# An antibody Fv against a Bacteroidota DUF86 domain-containing protein

Target sequence: MKRNLGDRERLLHILEAIENIESFLESIDFDEFIGSKLHRAATERQLEIIGEATAAISDELKAKYAEVEWQPIKRFRNIIVHEYFGISIQILWGVVQKELPILKAQIQQIIKDLN

Starting Fv, each chain numbered sequentially: VH: QVQLQQSDAELVKPGASVKISCKASGYIFTKYAMHWVKQKPEQGLEWIGYIDFNNGKIKYNEKFKGKATLTADKSSSTAYMQLNSLTSEDSAVYFCKMGKFEYWGQGTTLTVSS VL: DIVMTQSQKFMSTSLGNRVSVTCKASQNILYQLAWFQQKPGQSPKTLIYSASTRFSGVPDRFTGSGSGTDFTLTINNVQSEDLAEYFCQQYFTSPYTFGGGTKLEIK

Predicted starting complex, target first:
């Protein structure tokens, strides 16, 4: 397999963005998340970074790890656009609390495999 | 590996204060808030509160305000819980816990005996 | 405060069986729920967070399910080392309350 330095860098950016979200929300419960535009905006920015980085991953790597959701960017952008209606705040929270841990574990395994 | 090493068991008289320590290792101390939990055999588990070392945020269960005071020393990666005006109702095992759910300390048994 | 109810305080089972421990929240907590295992004389250990995500090092025979108000911890192929007390805790809003616990025994 050809060495994909660009893919490795993008995977590290995804991991860093996930870890930033974890840090931002460590002491934040859902009621506080609803009441804090600052925490929501910071989270949304990191999700945009994740979406951009996953979109830029090579087709070769995406095919090798087809179980990963490589095209979350449309879904993340829809959540961000709809955040103002309250319903999207619960969906945003769900992405962070349920989906990002799965993605993080998958990205960590891929990084390990590329070494 | 994450380790939360708590101070030794305490036997104290009613009306005294005690300070329980929780020394953390194996992770970035400021990445996780430190939570405290009380356990009595017949009364189960009660959440006391947390201290977030990164931003200084402290939150208490209202039940424990005035009873418990949470502090930390970032330089030694150690969290502290002081319990004031002790009564027999404060006799319990007290745990520190890393984050919302990650790792538990070994517990510190407090016995308040007249 | 959110009341977490584990309606069965004691459960008995046989080795190899499947057992389910339930936890009900007095209001919607989404999936902000953890399950802990406490063996006699030991501190709690984390099994599940976010209602269904296994914590690092937890055997896959432990599974969590549910959301909203009704949550279940399922232990498949029960082993002798699974004899413990099981607690749920919500971390949706403070105070982060615990269920009363369920003691699992082997008959």
């Amino acid at each position: 397999m050809k060495r994909n330095l660009g893919d490795r860098e993008r995977l590290l950016h995804i991991l860093e963005a996930i870890e930033n979200i974890e840090s931002f929300l460590e002491s934040i419960d859902f009621d506080e998340f609803i009441g804090s535009k600052l925490h929501r905006a910071a989270t949304e920015r990191q999700l945009e970074i994740i979406g951009e980085a996953t979109a830029a991953i090579s087709d070769e790597l995406k095919a090798k790890y087809a179980e990963v959701e490589w095209q979350p960017i449309k879904r993340f952008r829809n959540i961000i656009v709809h955040e103002y209606f309250g319903i999207s705040i619960q969906i945003l929270w769900g992405v962070v609390q349920k989906e990002l841990p799965i993605l993080k574990a998958q990205i960590q395994q891929i990084i390990k495999d590329l070494n | 590996q994450v380790q939360l090493q708590q101070s030794d068991a305490e036997l104290v008289k009613p009306g005294a204060s005690v300070k329980i320590s929780c020394k953390a290792s194996g992770y970035i101390f400021t990445k996780y808030a430190m939570h405290w939990v009380k356990q009595k055999p017949e009364q189960g588990l009660e959440w006391i509160g947390y201290i977030d070392f990164n931003n200084g945020k402290i939150k208490y269960n209202e039940k424990f305000k005035g009873k418990a005071t949470l502090t930390a020393d970032k330089s030694s990666s150690t969290a502290y819980m002081q319990l004031n005006s002790l009564t027999s109702e404060d006799s319990a095992v007290y745990f520190c816990k890393m984050g919302k759910f990650e790792y538990w300390g070994q517990g510190t048994t407090l016995t308040v005996s007249s | 405060d959110i009341v977490m109810t584990q309606s069965q305080k004691f459960m008995s089972t046989s080795l190899g069986n499947r057992v389910s421990v339930t936890c009900k929240a007095s209001q919607n907590i989404l999936y902000q729920l953890a399950w802990f295992q406490q063996k006699p004389g030991q501190s709690p250990k984390t099994l599940i967070y976010s209602a269904s995500t296994r914590f690092s090092g937890v055997p896959d025979r432990f599974t969590g399910s549910g959301s909203g108000t009704d949550f279940t911890l399922t232990i498949n192929n029960v082993q002798s080392e699974d004899l413990a007390e099981y607690f749920c805790q919500q971390y949706f809003t403070s105070p982060y309350t615990f269920g009363g616990g369920t003691k699992l025994e082997i008959k």

All structures and outcomes here are model predictions, and none has been tested experimentally.

## Around target Glu26, Ser27 and Glu32

Q: Is a design with heavy-chain Y32F and K59L plus light-chain Y91I worth synthesizing for tighter binding?

A: No, predicted binding is far worse, and the complex cannot be placed reliably. In the parent sequence, heavy-chain Tyr32 packs against target Glu26, and light-chain Tyr91 grazes target Asp29. Leucine cannot reproduce heavy-chain Lys59's salt bridge to target Glu32, which may contribute.

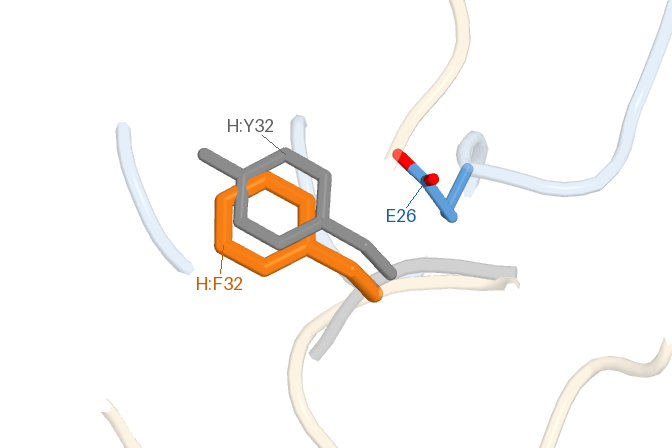
Heavy-chain Y32F beside target Glu26, with the old side chain gray, the new one orange and target residues blue. Dashes in these pictures mark polar contacts in a single prediction; the text counts only contacts that most of the models share.

Q: Would heavy-chain D52Q with light-chain S52V and F92S make a stronger or weaker binder?

A: Much weaker, by prediction, with no dependable pose. Originally, heavy-chain Asp52 hydrogen-bonds to target Ser27, light-chain Ser52 hydrogen-bonds to target Lys98, and light-chain Phe92 lies against target Phe30. Valine lacks the hydroxyl and serine the ring, but their effects cannot be separated.

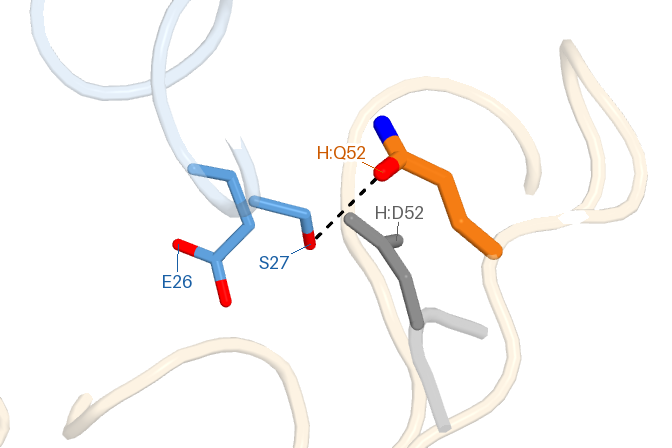
Heavy-chain D52Q with target Glu26 and Ser27.

Q: Do heavy-chain D52Y and light-chain T93H help or harm binding?

A: Neither, really, in the model. Heavy-chain Tyr52 hydrogen-bonds to target Ser23 and packs against Glu26 and Ser27, while heavy-chain Asn55 takes over the bond to Ser27. Light-chain His93 packs against target Asp31 where threonine made a hydrogen bond. Gains and losses may cancel, and the parent sequence stays.

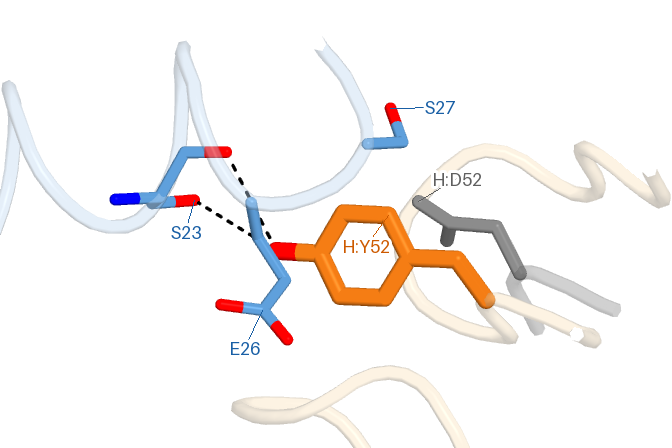
Heavy-chain D52Y with target Ser23, Glu26 and Ser27.

## Around target Asp31, Trp93 and Gln97

Q: After light-chain Q32S and T93D, how well does the antibody bind?

A: Probably far less well, and its predicted placement is uncertain. Serine may be too short to match light-chain Gln32, which packs against target Trp93 and Gln97 and hydrogen-bonds to Trp93. Aspartate at 93 could repel target Asp31, the threonine's former partner.

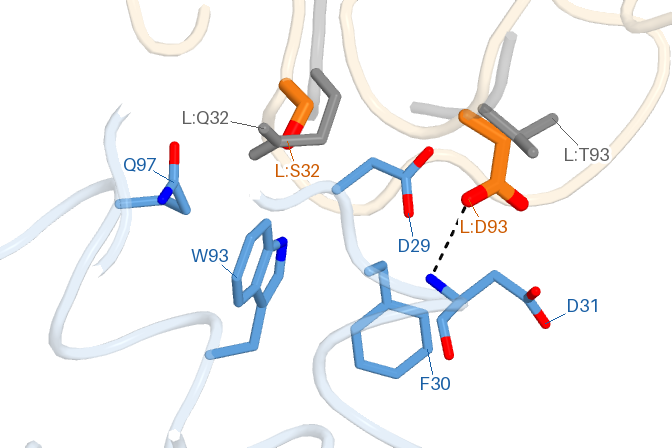
Light-chain T93D and Q32S with target Asp29, Phe30, Asp31, Trp93 and Gln97.

Q: Are light-chain S50Y and F92G worth making for tighter binding?

A: No, binding is expected to be far worse, and no convincing complex emerges. Light-chain Ser50 sits close enough to hydrogen-bond with target Gln97 and Lys98, so tyrosine may crowd the site. Glycine removes the ring that covers target Phe30.

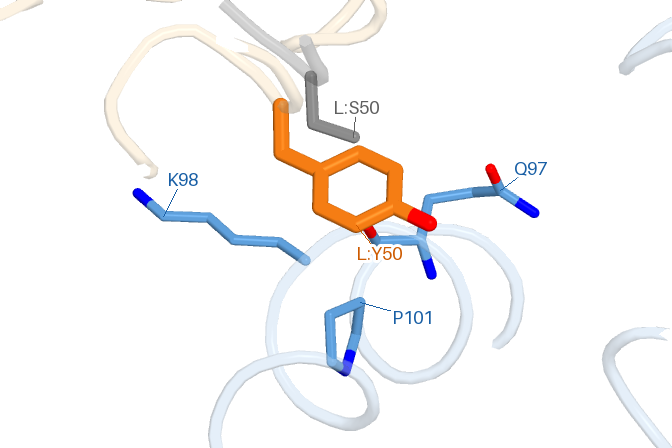
Light-chain S50Y with target Gln97, Lys98 and Pro101.

Q: With heavy-chain A33G and D52N plus light-chain Q32T, is the binder stronger or weaker?

A: Far weaker, as modelled. Heavy-chain Gly33 and Asn52 keep their hydrogen bonds to target Glu26 and Ser27, though packing on Ser27 goes. Light-chain Thr32 still touches target Trp93 and Gln97 but loses the bond to Trp93, and light-chain Ser50 releases target Lys98. These losses may add up.

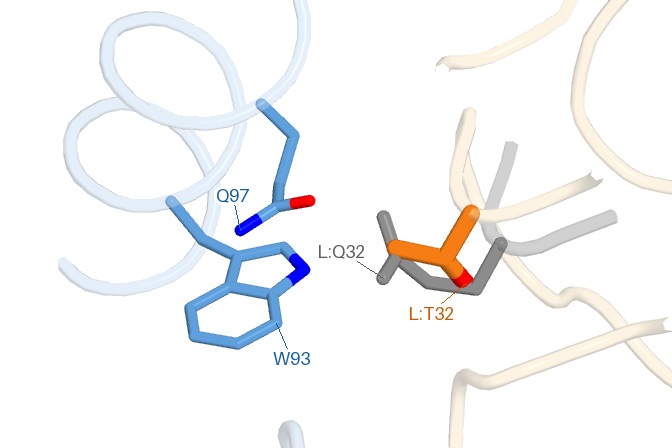
Light-chain Q32T with target Trp93 and Gln97.

## Along the target's Glu26 to Asp29 loop

Q: Tell me plainly: do heavy-chain Y32W and light-chain S94G and Y96K help or harm?

A: They harm predicted binding. Heavy-chain Trp32 leaves target Glu26 for Glu22 and Ser23, and heavy-chain Ala33 and Lys100 lose their bonds to the loop. Light-chain Gly94, like serine, only brushes target Asp29. Light-chain Lys96, despite its complementary charge, replaces neither tyrosine's hydrogen bond nor its packing there.

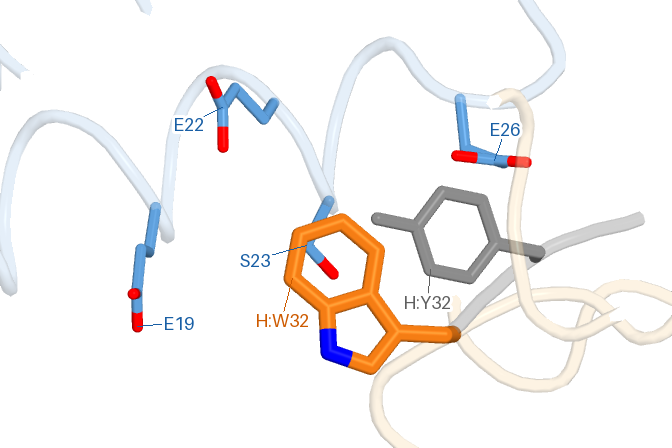
Heavy-chain Y32W with target Glu19, Glu22, Ser23 and Glu26.

Q: How well does the design bind after heavy-chain G99M and K100L plus light-chain F55Q?

A: Much less well, the model suggests, without settling on a pose. Leucine cannot supply heavy-chain Lys100's hydrogen bond to the target Ile28 backbone, and methionine adds nonpolar bulk near target Glu26. Light-chain Phe55 has no steady contact to lose.

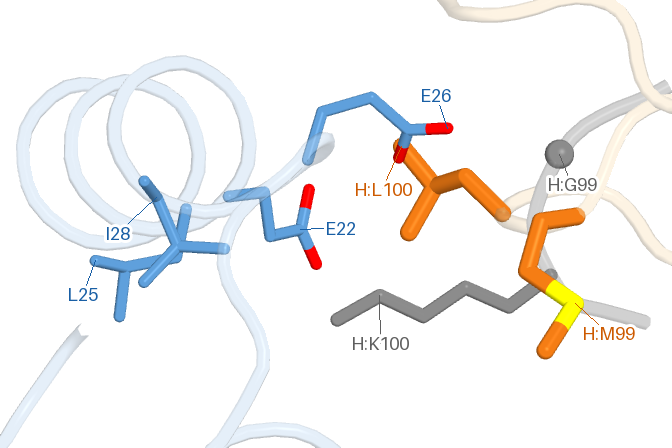
Heavy-chain K100L and G99M, overlaid on the parent pose, with target Glu22, Leu25, Glu26 and Ile28.

Q: Would heavy-chain K31V and K59T be worth synthesizing to tighten binding?

A: No, the prediction is far worse, and the docking is unreliable. Valine removes heavy-chain Lys31's positive charge from near target Lys104, which could ease repulsion. Threonine, however, gives up Lys59's salt bridge to target Glu32, a plausible cost.

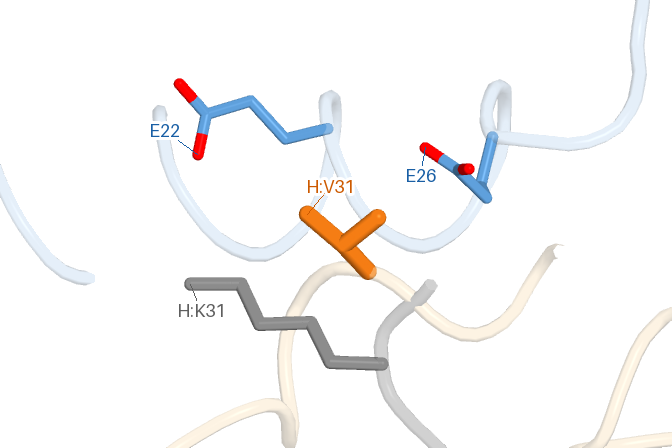
Heavy-chain K31V, overlaid on the parent pose, with target Glu22 and Glu26.

Q: Would you call the design with heavy-chain A33R and light-chain S50T stronger or weaker?

A: Neither; computed binding is comparable, so the parent sequence stays. Heavy-chain Arg33 trades a backbone bond to target Glu26 for a salt bridge to Glu32 and contacts with Ser27, which heavy-chain Tyr50 loses. Light-chain Thr50 packs against target Gln97 but drops both of serine's hydrogen bonds.

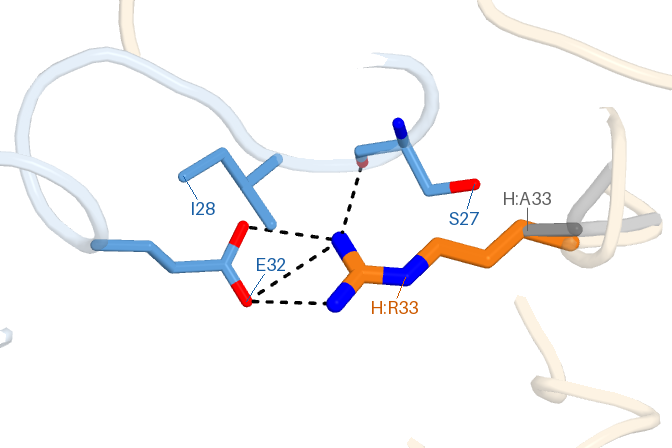
Heavy-chain A33R with target Ser27, Ile28 and Glu32, the old binder overlaid on the new pose.

## Across the target's loop and Trp93 helix

Q: Do heavy-chain Y32R and light-chain Q32W and Y96L help or harm?

A: They greatly harm predicted binding, leaving the pose unresolved. Arginine replaces the ring against target Glu26, tryptophan may be too bulky beside target Trp93 and Gln97, and leucine cannot make tyrosine's hydrogen bond to target Asp29.

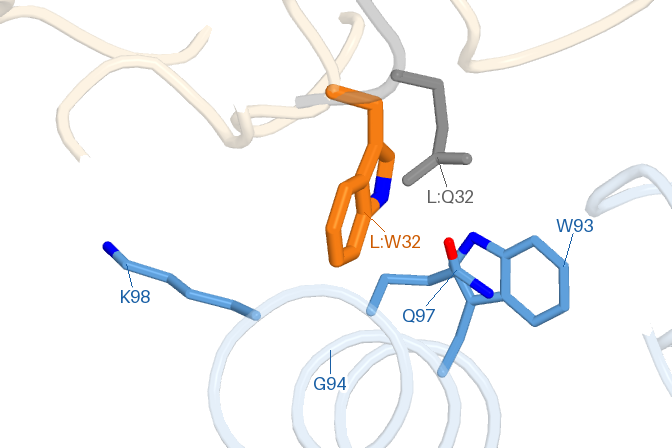
Light-chain Q32W with target Trp93, Gly94, Gln97 and Lys98.

Q: After heavy-chain A33G and light-chain S52P, how good is binding?

A: It is predicted to be far poorer, with no trustworthy arrangement. Glycine could loosen the backbone that bonds to target Glu26. Proline removes the hydroxyl that reaches target Lys98 and may distort its own loop.

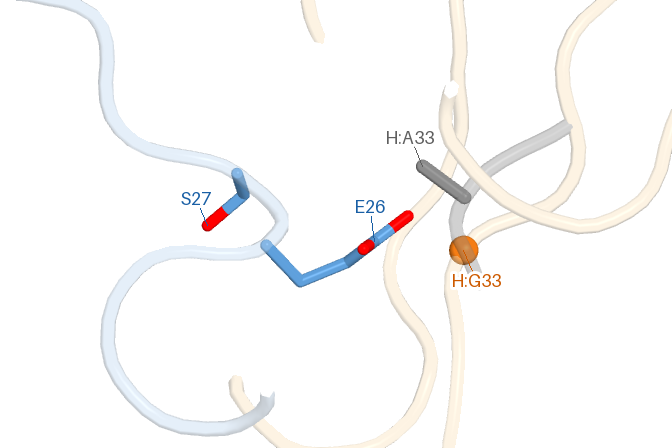
Heavy-chain A33G with target Glu26 and Ser27.

Q: For tighter binding, should I make heavy-chain Y50E with light-chain L30N and Y31M?

A: No, modelled binding is worse. Heavy-chain Glu50 still touches target Ser27 but loses the bond to its backbone. Light-chain Asn30 gives up leucine's packing on target Phe30. Light-chain Met31 touches only target Lys98, whereas tyrosine also spans Trp93, Gly94 and Gln97, suggesting that a broad ring suits this surface.

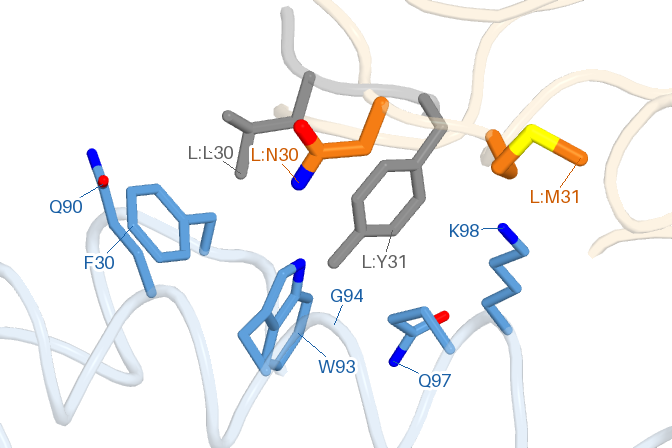
Light-chain Y31M and L30N with target Phe30, Gln90, Trp93, Gly94, Gln97 and Lys98.

## Around target Phe30, Asp31 and the flanking sites

Q: Do heavy-chain Y32S and light-chain Y91R and F92Y give a stronger or weaker binder?

A: A far weaker one is predicted, and its position is uncertain. Serine removes the ring against target Glu26, arginine brings charge near target Asp29, and tyrosine adds a hydroxyl to the ring facing target Phe30. The original contacts do not identify the cause.

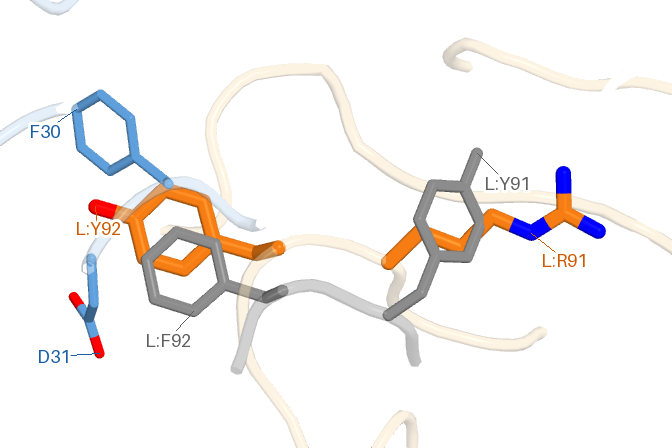
Light-chain F92Y and Y91R with target Phe30 and Asp31.

Q: Plainly, do heavy-chain E102R and light-chain T93I help or harm?

A: They help predicted binding, and this design becomes the parent sequence. Light-chain Ile93 packs against target Asp31 in place of a hydrogen bond. Heavy-chain Lys59 gains a salt bridge to target Asp29, while light-chain Leu30 leaves target Phe30. Heavy-chain position 102 makes no steady contact before or after, though arginine might complement the nearby acidic surface. Neither replacement can be credited alone.

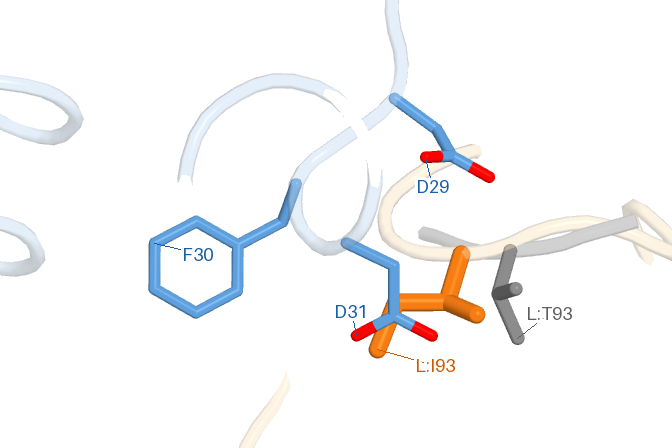
Light-chain T93I with target Asp29, Phe30 and Asp31.

Q: How well does this parent sequence bind after heavy-chain Y32F and light-chain F92V?

A: Less well, by prediction. Both new residues keep their predecessors' contacts, with target Glu26 and Phe30 respectively. Light-chain Leu30 regains target Phe30, while light-chain Ser50 loses its bond to target Lys98. These shifts do not clearly explain the decline.

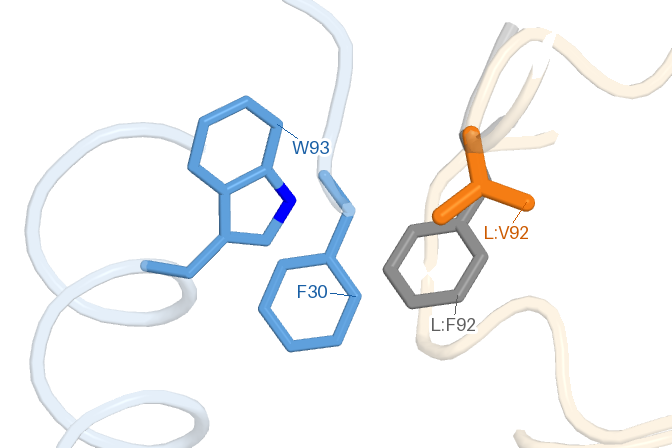
Light-chain F92V with target Phe30 and Trp93.

Q: Are heavy-chain Y32H and G99N plus light-chain Q32D worth synthesizing for tighter binding?

A: Likely yes: predicted binding improves, and all three are kept. Heavy-chain His32 retains packing on target Glu26 and adds a hydrogen bond, and Asn99 adds another where glycine hardly reached. Light-chain Asp32 hydrogen-bonds to target Trp93, whereas this parent's glutamine bonds to Gln97, and packs against both. Light-chain Tyr96 regains its bond to target Asp29, though Ser50 loses Lys98. Pairing donors with Glu26's carboxylate plausibly contributes.

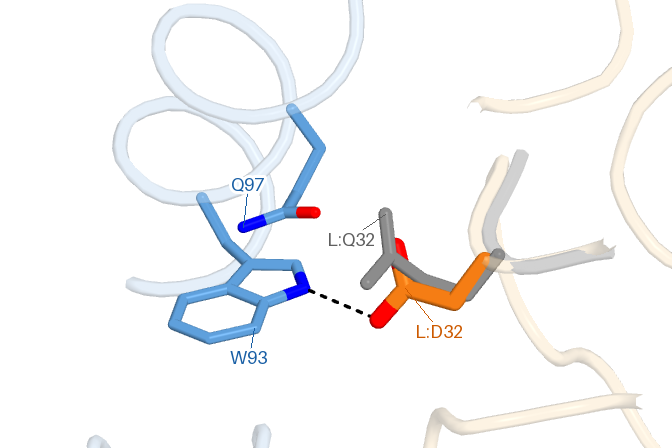
Light-chain Q32D with target Trp93 and Gln97.

## What the target wants

The best design carries heavy-chain Y32H, G99N and E102R with light-chain Q32D and T93I. It has a confidently modelled interface and is predicted to bind far better than the starting Fv.

Final sequence: VH: QVQLQQSDAELVKPGASVKISCKASGYIFTKHAMHWVKQKPEQGLEWIGYIDFNNGKIKYNEKFKGKATLTADKSSSTAYMQLNSLTSEDSAVYFCKMNKFRYWGQGTTLTVSS VL: DIVMTQSQKFMSTSLGNRVSVTCKASQNILYDLAWFQQKPGQSPKTLIYSASTRFSGVPDRFTGSGSGTDFTLTINNVQSEDLAEYFCQQYFISPYTFGGGTKLEIK

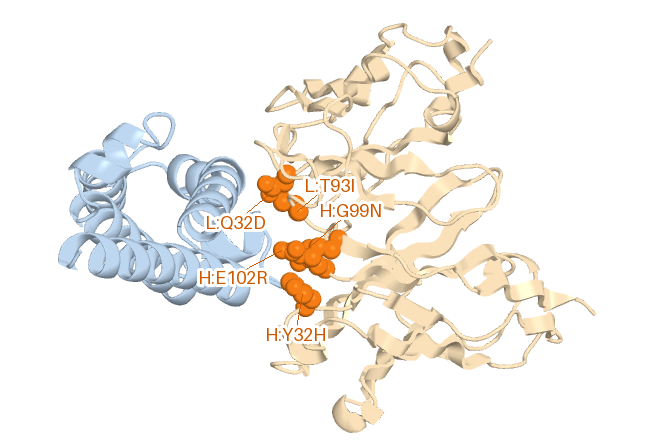
The final complex, with the target pale blue, the binder pale orange and side chains that differ from the start as orange spheres.

The predictions favor hydrogen-bond donors and positive charge along the target's acidic loop. Heavy-chain His32 and Asn99 meet target Glu26, Tyr50 and Asp52 hold Ser27, and Lys100 reaches the backbone of Leu25 and Ile28. Heavy-chain Lys57 and Lys59 pair with target Glu32, while Lys59 and light-chain Tyr96 engage Asp29.

Elsewhere they favor packing: light-chain Leu30 and Phe92 on target Phe30, Ile93 on Asp31, and Tyr31 on Gly94 and Lys98. A compact hydrogen-bond acceptor, light-chain Asp32, suits target Trp93.

The predictions argue against removing the heavy-chain lysines at 59 and 100 or the light-chain rings at 31, 92 and 96. They also disfavor large aromatics at light-chain 32 or 50 and an acid facing target Asp31. Because every design combines replacements, these preferences remain inferences.